# Side-chain replacements in a minibinder against a Nostocales AAA+ ATPase

A helical methionine stands out at this site, offering a flexible, hydrophobic surface amid tyrosines and glutamates. It belongs to the target, an ORC1/DEAH AAA+ ATPase domain-containing protein from Nostocales.

Target sequence, possibly a single domain: MLRYQYYRELIDKLTDSKNINLYGKEGIGKTYTVRECLLKDIQLQAVYLSLEYPFYLDNLFEAIAMSFELYYSLEWSQVVNCLSQGASKLLVLDNFDRLHLASENFAEDLSRLKMLADLDNFSILTISRLPLKYFHFASFTNCFEDFIMDGSNCWIF

Starting minibinder, 89 residues: MSSDEPAKVMVFSPDASDSNRDLRRLHELLSARLRGGDTVAVISVRPGEVKVLLRPRSEKRYRLIATLPRPPGATPEEIADEVVRAVNR

A model of the two together, with the target as the first chain:
């Protein structure tokens, strides 16, 4: 888990509608920090999707809409318009490396996610092993700050 | 049954309470058992409850069919049985 000052920095950035890629080695406590701490503390309407579940990879944008309780068959631009209104929101995409490795239309997926990332009342938190800059999609990755978890800023459980 | 072809099934755990293995198993079970080839079924699982929503493909709005109680430790097989009963009611 992140040490307190770094954990607070992460929450503050997400609350300010920043987009963050939380990255680090497998087993460093990324998922624990987010699922067991951050999602319980943060004062945003939050949705968590683990992309290790192949159904979410295959139906990502429907999963996003339904998780925010948009129970309609909508075009993506309509979903984005709905989500652009109201209180600040958070989308967590855990195991984001799986999208890069497995998506048949990765550039299109990133273009759609960028539409959410650009909203002033919306934050995306991706969780990965590697920095997003390694994925060579600058228009998307320039919207994000890479936030490392390693031995310098984590407690060992 | 108006169609013997499988429904499109989507299974969500939006608060991250369920393992990916359990979600995969539930999706498999419901995909095998829910019929109506022109129907989309959404199953949303949370602690304590399972929501079942249906939409004919020709329509835009999902209808909430049931909100089912979910005992702690319920297996994907037990959840699937309750969902199928609710849909076939």
């Amino acid at each position: 888990m992140l040490r307190y000052q770094y954990y607070r920095e992460l929450i503050d950035k997400l609350t300010d509608s920043k987009n963050i890629n939380l990255y680090g080695k497998e087993g460093i406590g990324k998922t624990y920090t987010v699922r067991e701490c951050l999602l319980k503390d943060i004062q945003l309407q939050a949705v968590y999707l683990s992309l290790e579940y192949p159904f979410y990879l295959d139906n990502l944008f429907e999963a996003i809409a339904m998780s925010f309780e948009l129970y309609y068959s909508l075009e993506w631009s309509q979903v984005v318009n709905c989500l652009s209104q109201g209180a600040s929101k958070l989308l967590v995409l855990d195991n984001f490396d799986r999208l890069h490795l497995a998506s048949e239309n990765f550039a299109e997926d990133l273009s759609r996610l960028k539409m959410l990332a650009d909203l002033d009342n919306f934050s995306i938190l991706t969780i990965s092993r590697l920095p997003l800059k390694y994925f060579h999609f600058a228009s998307f990755t320039n919207c994000f700050e890479d936030f490392i978890m390693d031995g310098s800023n984590c407690w060992i459980f | 049954m108006s169609s013997d072809e499988p429904a499109k099934v989507m299974v969500f755990s939006p608060d991250a309470s369920d393992s990916n293995r359990d979600l995969r198993r539930l999706h498999e079970l419901l995909s095998a058992r829910l019929r109506g080839g022109d129907t989309v079924a959404v199953i949303s699982v949370r602690p304590g409850e399972v929501k079942v929503l249906l939409r004919p493909r020709s329509e835009k709005r999902y209808r909430l069919i049931a909100t089912l109680p979910r005992p702690p430790g319920a297996t994907p097989e037990e959840i699937a049985d309750e969902v199928v009963r609710a849909v076939n009611r």

Every structure and binding outcome here comes from computation, not experiment.

Initially, binder F12, V42 and Y62 surround that methionine, target M66, while the binder's first helix lies against target Y53 and F55. All replacements are in the binder, and each mutant is built on the running best, beginning with the starting design.

## L53->K

L53->K is predicted to render the binder far less potent at binding the target. The leucine, on the third strand, rests against target Y71. With lysine, no reliable pose emerges, perhaps because a charged tip is costly to bury beside that ring.

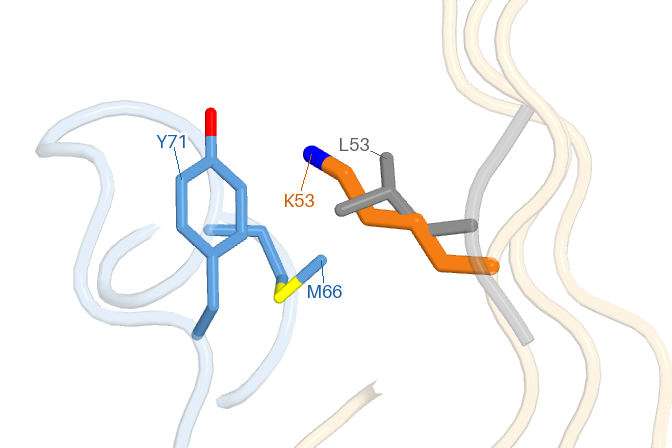
L53->K beside target M66 and Y71, with the old side chain gray, the new one orange and target residues blue. Only one of the repeated predictions is pictured each time, with dashes for its possible hydrogen bonds; the text counts only contacts that most of the models share.

## V11->Q + F12->W + R24->V

Here is the forecast for V11->Q + F12->W + R24->V: it binds the target worse. On the first strand, binder V11 only grazes the target, while F12 nestles among target F55, Y56, A63 and M66. Helical binder R24 meets target Y53 and P54. The mutant's placement is uncertain; tryptophan may crowd the patch, but no replacement is isolated.

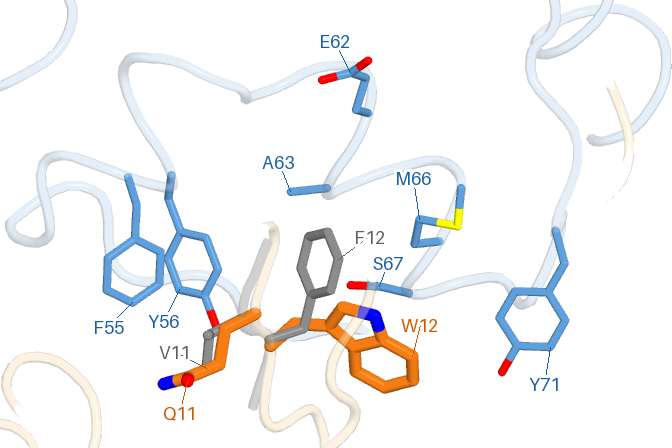
F12->W and V11->Q near target F55, Y56, A63 and M66.

## K8->G + L23->F + R24->E

For K8->G + L23->F + R24->E, computed binding is far weaker than that of the running best. Beforehand, binder K8 forms a salt bridge with target E62, and binder L23 and R24 lean on target Y53. Afterwards there is no dependable pose. Glycine cannot make that bridge, though either helix replacement could also contribute.

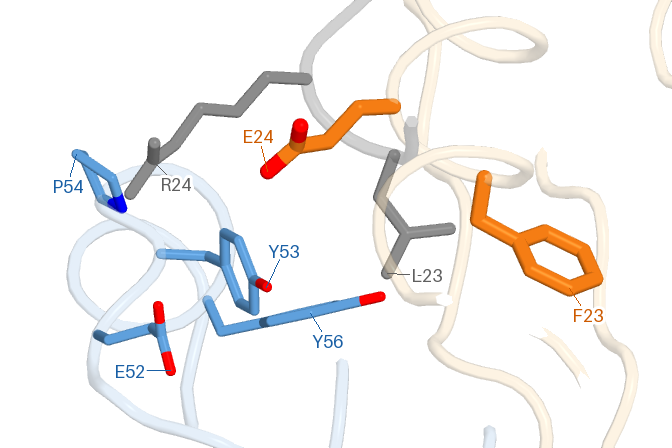
R24->E and L23->F near target E52, Y53, P54 and Y56.

## V11->F + A16->E + L53->V

Once V11->F + A16->E + L53->V is introduced, the modelled interaction weakens sharply. Binder loop residue A16 originally touches target Y48 and hydrogen-bonds through its backbone to target R35. Glutamate may fit poorly there, or valine may fall short of target Y71. Without a settled pose, the cause stays open.

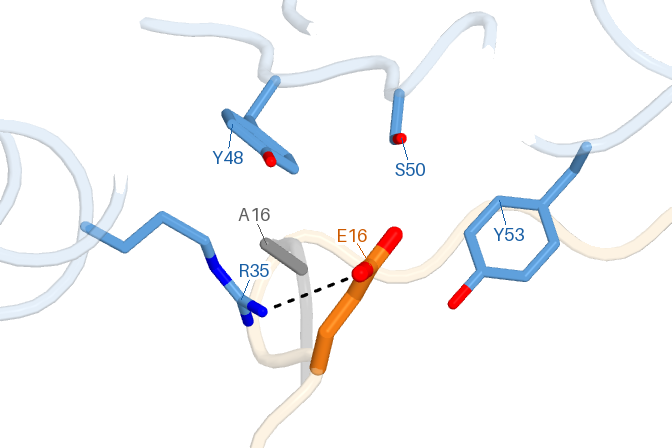
A16->E among target R35, Y48, S50 and Y53.

## K8->E

According to the prediction, K8->E makes the binder much worse at holding the target. Lysine on the first strand pairs with target E62, whereas the mutant cannot be placed reliably. Repulsion between two glutamates is a reasonable inference.

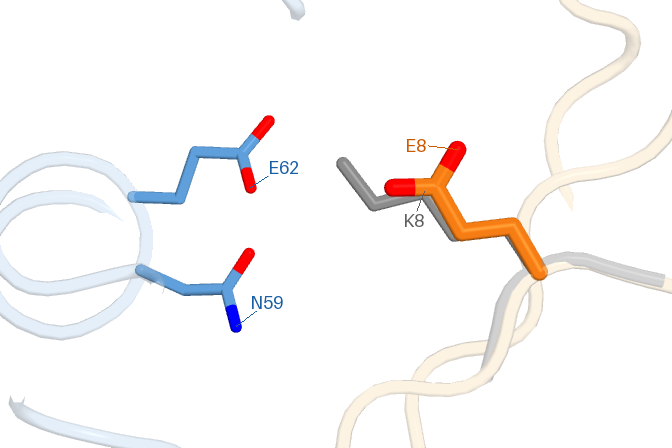
K8->E, laid onto the earlier design's pose, near target N59 and E62.

## H27->F

H27->F is expected to leave the binder about as potent as the running best. The helical histidine touches target F55, while phenylalanine finds no lasting partner, suggesting that this contact contributes little. Histidine stays.

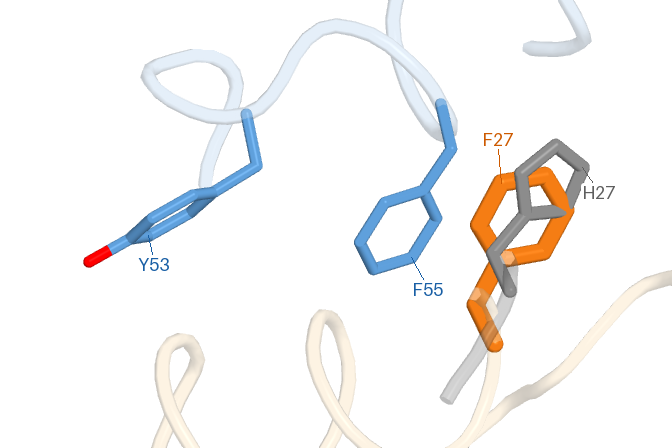
H27->F near target Y53 and F55.

## L23->F

With L23->F, the computed verdict is much poorer binding. The helical leucine lies against target Y53 and hydrogen-bonds to it through the backbone. Phenylalanine yields no convincing pose, possibly because its rigid ring needs too much room. This replacement alone could account for the setback of the earlier triple containing it.

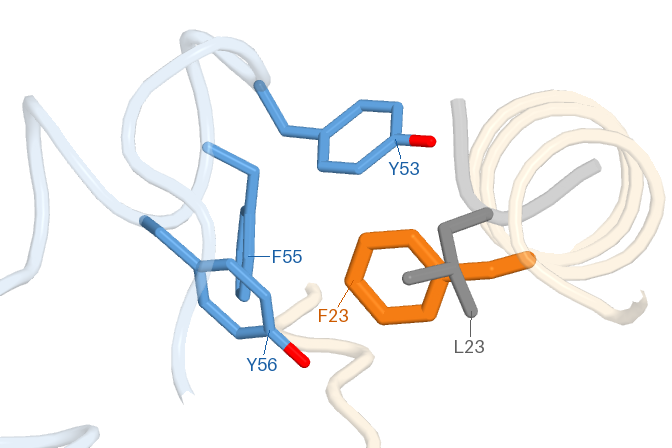
L23->F near target Y53, F55 and Y56.

## M10->S + F12->L + N20->T

For M10->S + F12->L + N20->T, predicted binding is on par with the running best. Serine only brushes the target where methionine rested on target F55 and E62. Leucine retains target Y56 and A63, and threonine moves a hydrogen bond from target S50 to Y53. New contacts elsewhere, including binder K51 with target Y71, may offset the losses. None of the three is kept.

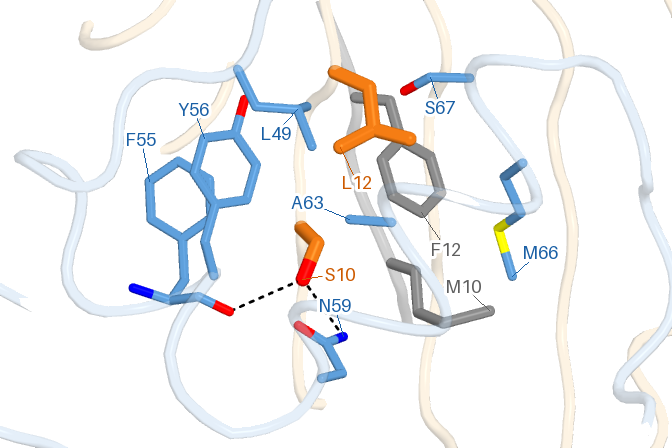
F12->L and M10->S near target F55, Y56, N59 and A63.

## H27->N + L53->F + Y62->W

With H27->N + L53->F + Y62->W in place, the predicted interaction weakens greatly. Originally, binder H27 meets target F55, binder L53 meets target Y71, and binder Y62 covers target M66, Y71 and Y72. Enlarging two side chains around the same tyrosine may overcrowd it, but no trustworthy pose is available to check.

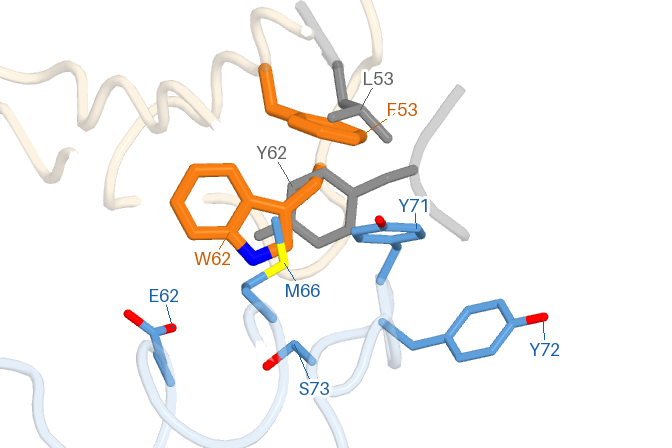
Y62->W and L53->F near target M66, Y71 and Y72.

## F12->L + P47->D + Y62->W

By the prediction, F12->L + P47->D + Y62->W makes the binder far better at holding the target. Leucine narrows phenylalanine's broad footprint to target A63. Tryptophan, in a loop, still covers target M66 and Y71 and adds a hydrogen bond to target E62, a pairing that suits its large ring and NH donor. Binder loop position 47 has no persistent contact before or after.

No replacement earns sole credit, and tryptophan's appearance in the previous mutant shows how much its companions matter. All three carry forward as the new running best.

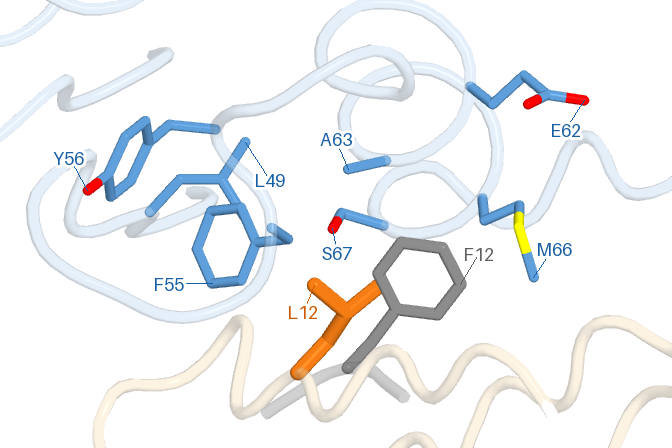
F12->L among target F55, Y56, A63 and M66.

## R24->A

R24->A is predicted to leave binding about equally potent. Alanine touches target Y53 as arginine does, so the long, charged side chain seems dispensable. The running best keeps arginine.

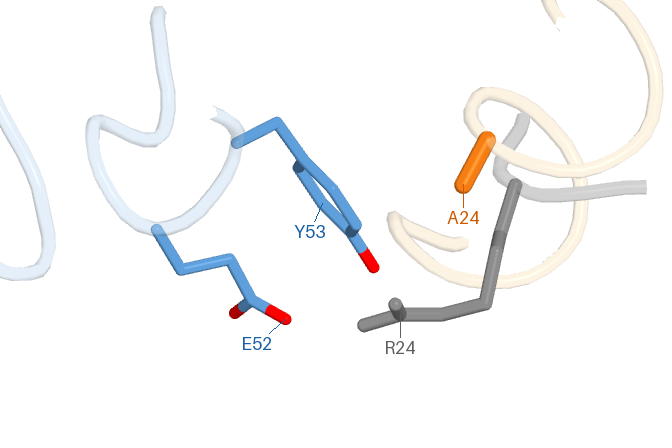
R24->A beside target E52 and Y53.

## L23->V

The forecast for L23->V is that it binds the target better. In the running best, leucine no longer has a steady partner, whereas valine reaches target Y53. Elsewhere, binder L12 and V42 take over from binder A41 and I43 against target M66, and binder R46 gains a salt bridge to target E69. Given the phenylalanine result, a compact side chain may let the binder seat better. Valine carries forward.

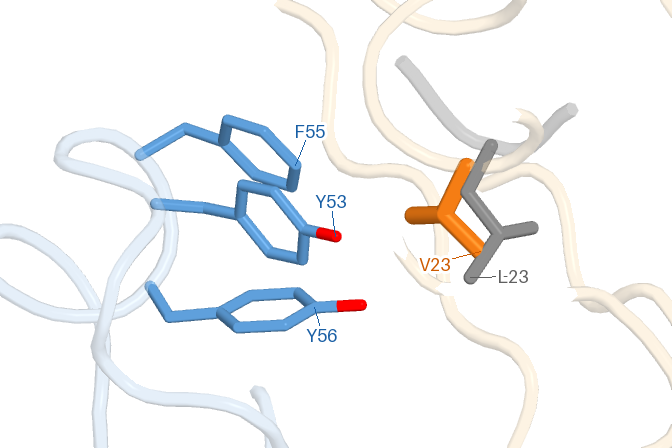
L23->V near target Y53, F55 and Y56.

## P14->K

For P14->K, modelled binding is far weaker than that of the running best. The loop proline fits against target V47 and S67 and makes a backbone-to-backbone hydrogen bond with target Y48. Lysine merely skims target S67 and E69, and binder A16 loses its bond to target R35. Proline's rigidity probably holds this loop in a useful shape.

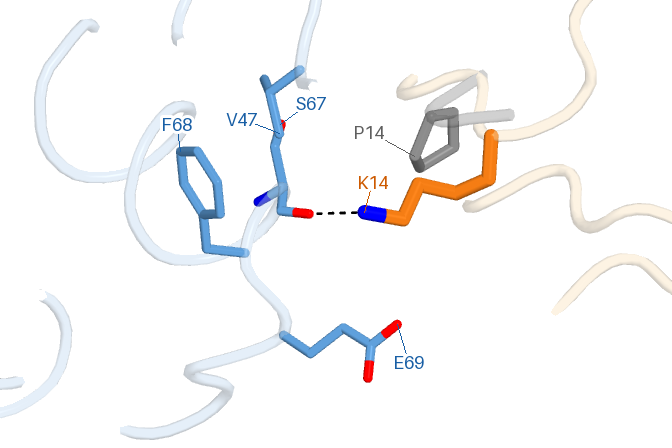
P14->K, with the old binder laid onto the new pose, near target V47, S67 and E69.

## L12->Y + A16->H + W62->Y

Once L12->Y + A16->H + W62->Y is introduced, the computed interaction weakens severely. Binder Y12 keeps leucine's partners. Histidine retains the backbone bond to target R35 but leans on target L39 instead of R35 and Y48. Binder Y62 still meets target E62 and M66 but loses target Y71 and Y72. Binder P14 also loses its backbone bond. These scattered losses may add up, with no single culprit identifiable.

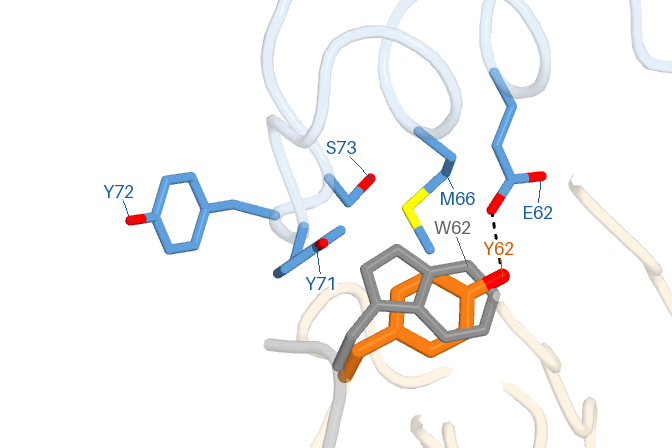
W62->Y near target E62, M66, Y71 and Y72.

## D18->M

According to the prediction, D18->M makes the binder better at holding the target. Either loop residue bonds to target R35 through its backbone, and binder V23 loses contact with target Y53, so the contacts do not explain the gain. Methionine joins the running best.

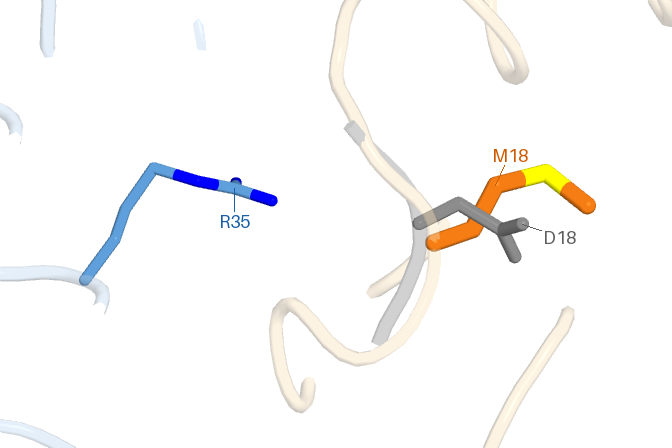
D18->M beside target R35.

## K8->H

K8->H is expected to leave the binder about equally potent. Lysine now hydrogen-bonds to target N59, and histidine does likewise. A polar partner seems sufficient in this pose, without a full positive charge. Lysine stays.

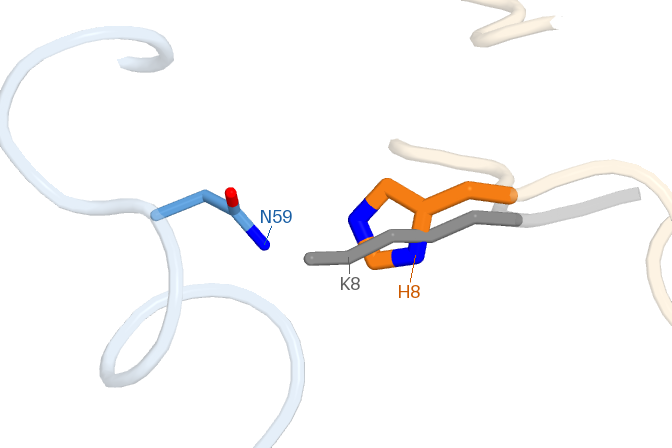
K8->H beside target N59.

## H27->W

With H27->W, the modelled picture is about the same binding. Both rings rest on target F55, and the larger brings no evident benefit, consistent with a tolerant position. Histidine remains.

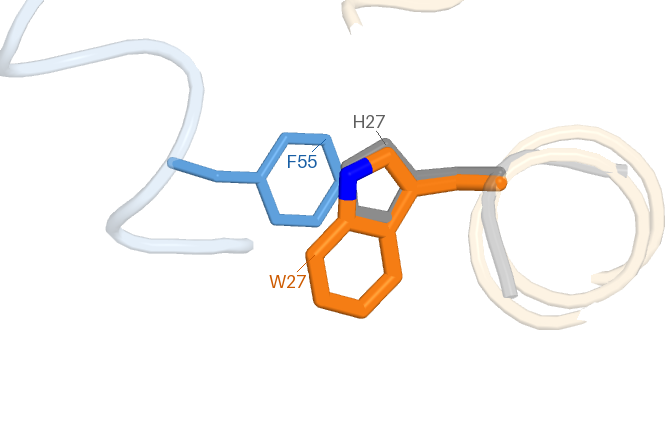
H27->W beside target F55.

## K51->R

For K51->R, computed binding is on par with that of the running best. On the third strand, arginine preserves the salt bridge to target E69 and adds a hydrogen bond to target Y71. An extra bond need not pay, since polar groups give up water to form it. Lysine is retained.

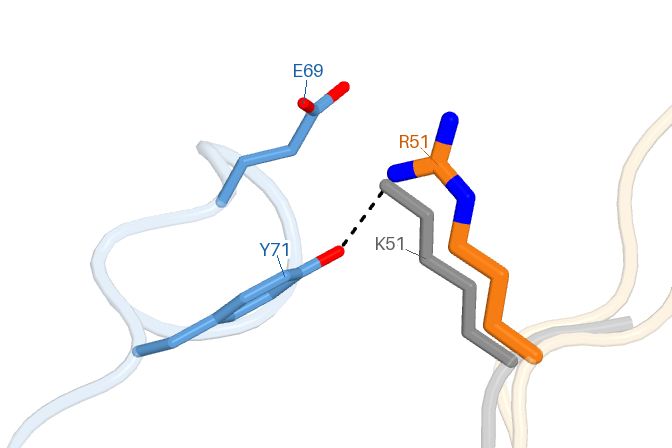
K51->R beside target E69 and Y71.

## The resulting design

The overall best carries F12->L + D18->M + L23->V + P47->D + Y62->W. Its modelled interface is confident, and it is predicted to bind far better than the start.

Final sequence: MSSDEPAKVMVLSPDASMSNRDVRRLHELLSARLRGGDTVAVISVRDGEVKVLLRPRSEKRWRLIATLPRPPGATPEEIADEVVRAVNR

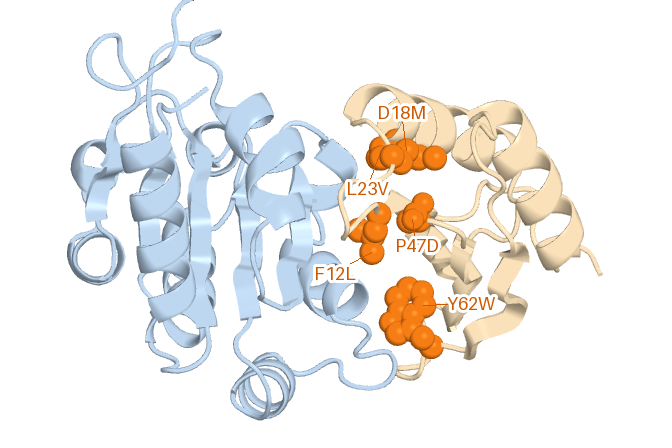
The whole final complex, target pale blue and binder pale orange, with side chains that differ from the start as orange spheres.

## What this target wants from a binder

The predictions favor hydrophobic cover over target A63, M66 and Y71, supplied by binder L12, V42, L53 and W62, although L12 and W62 are tested only in combinations. They also favor proline at binder position 14, pairing its backbone with target Y48, compact valine at 23 and, for unclear reasons, methionine at 18. Both mutants that enlarge binder A16 fare badly, but each carries other replacements.

Around this core, the favored design meets target N59 with a hydrogen-bonding side chain at binder position 8, and target E69 with positive ones at 46 and 51. Binder positions 24 and 27 tolerate the single replacements tried. The predictions most clearly disfavor glutamate at binder position 8, lysine at 14 or 53, and phenylalanine at 23.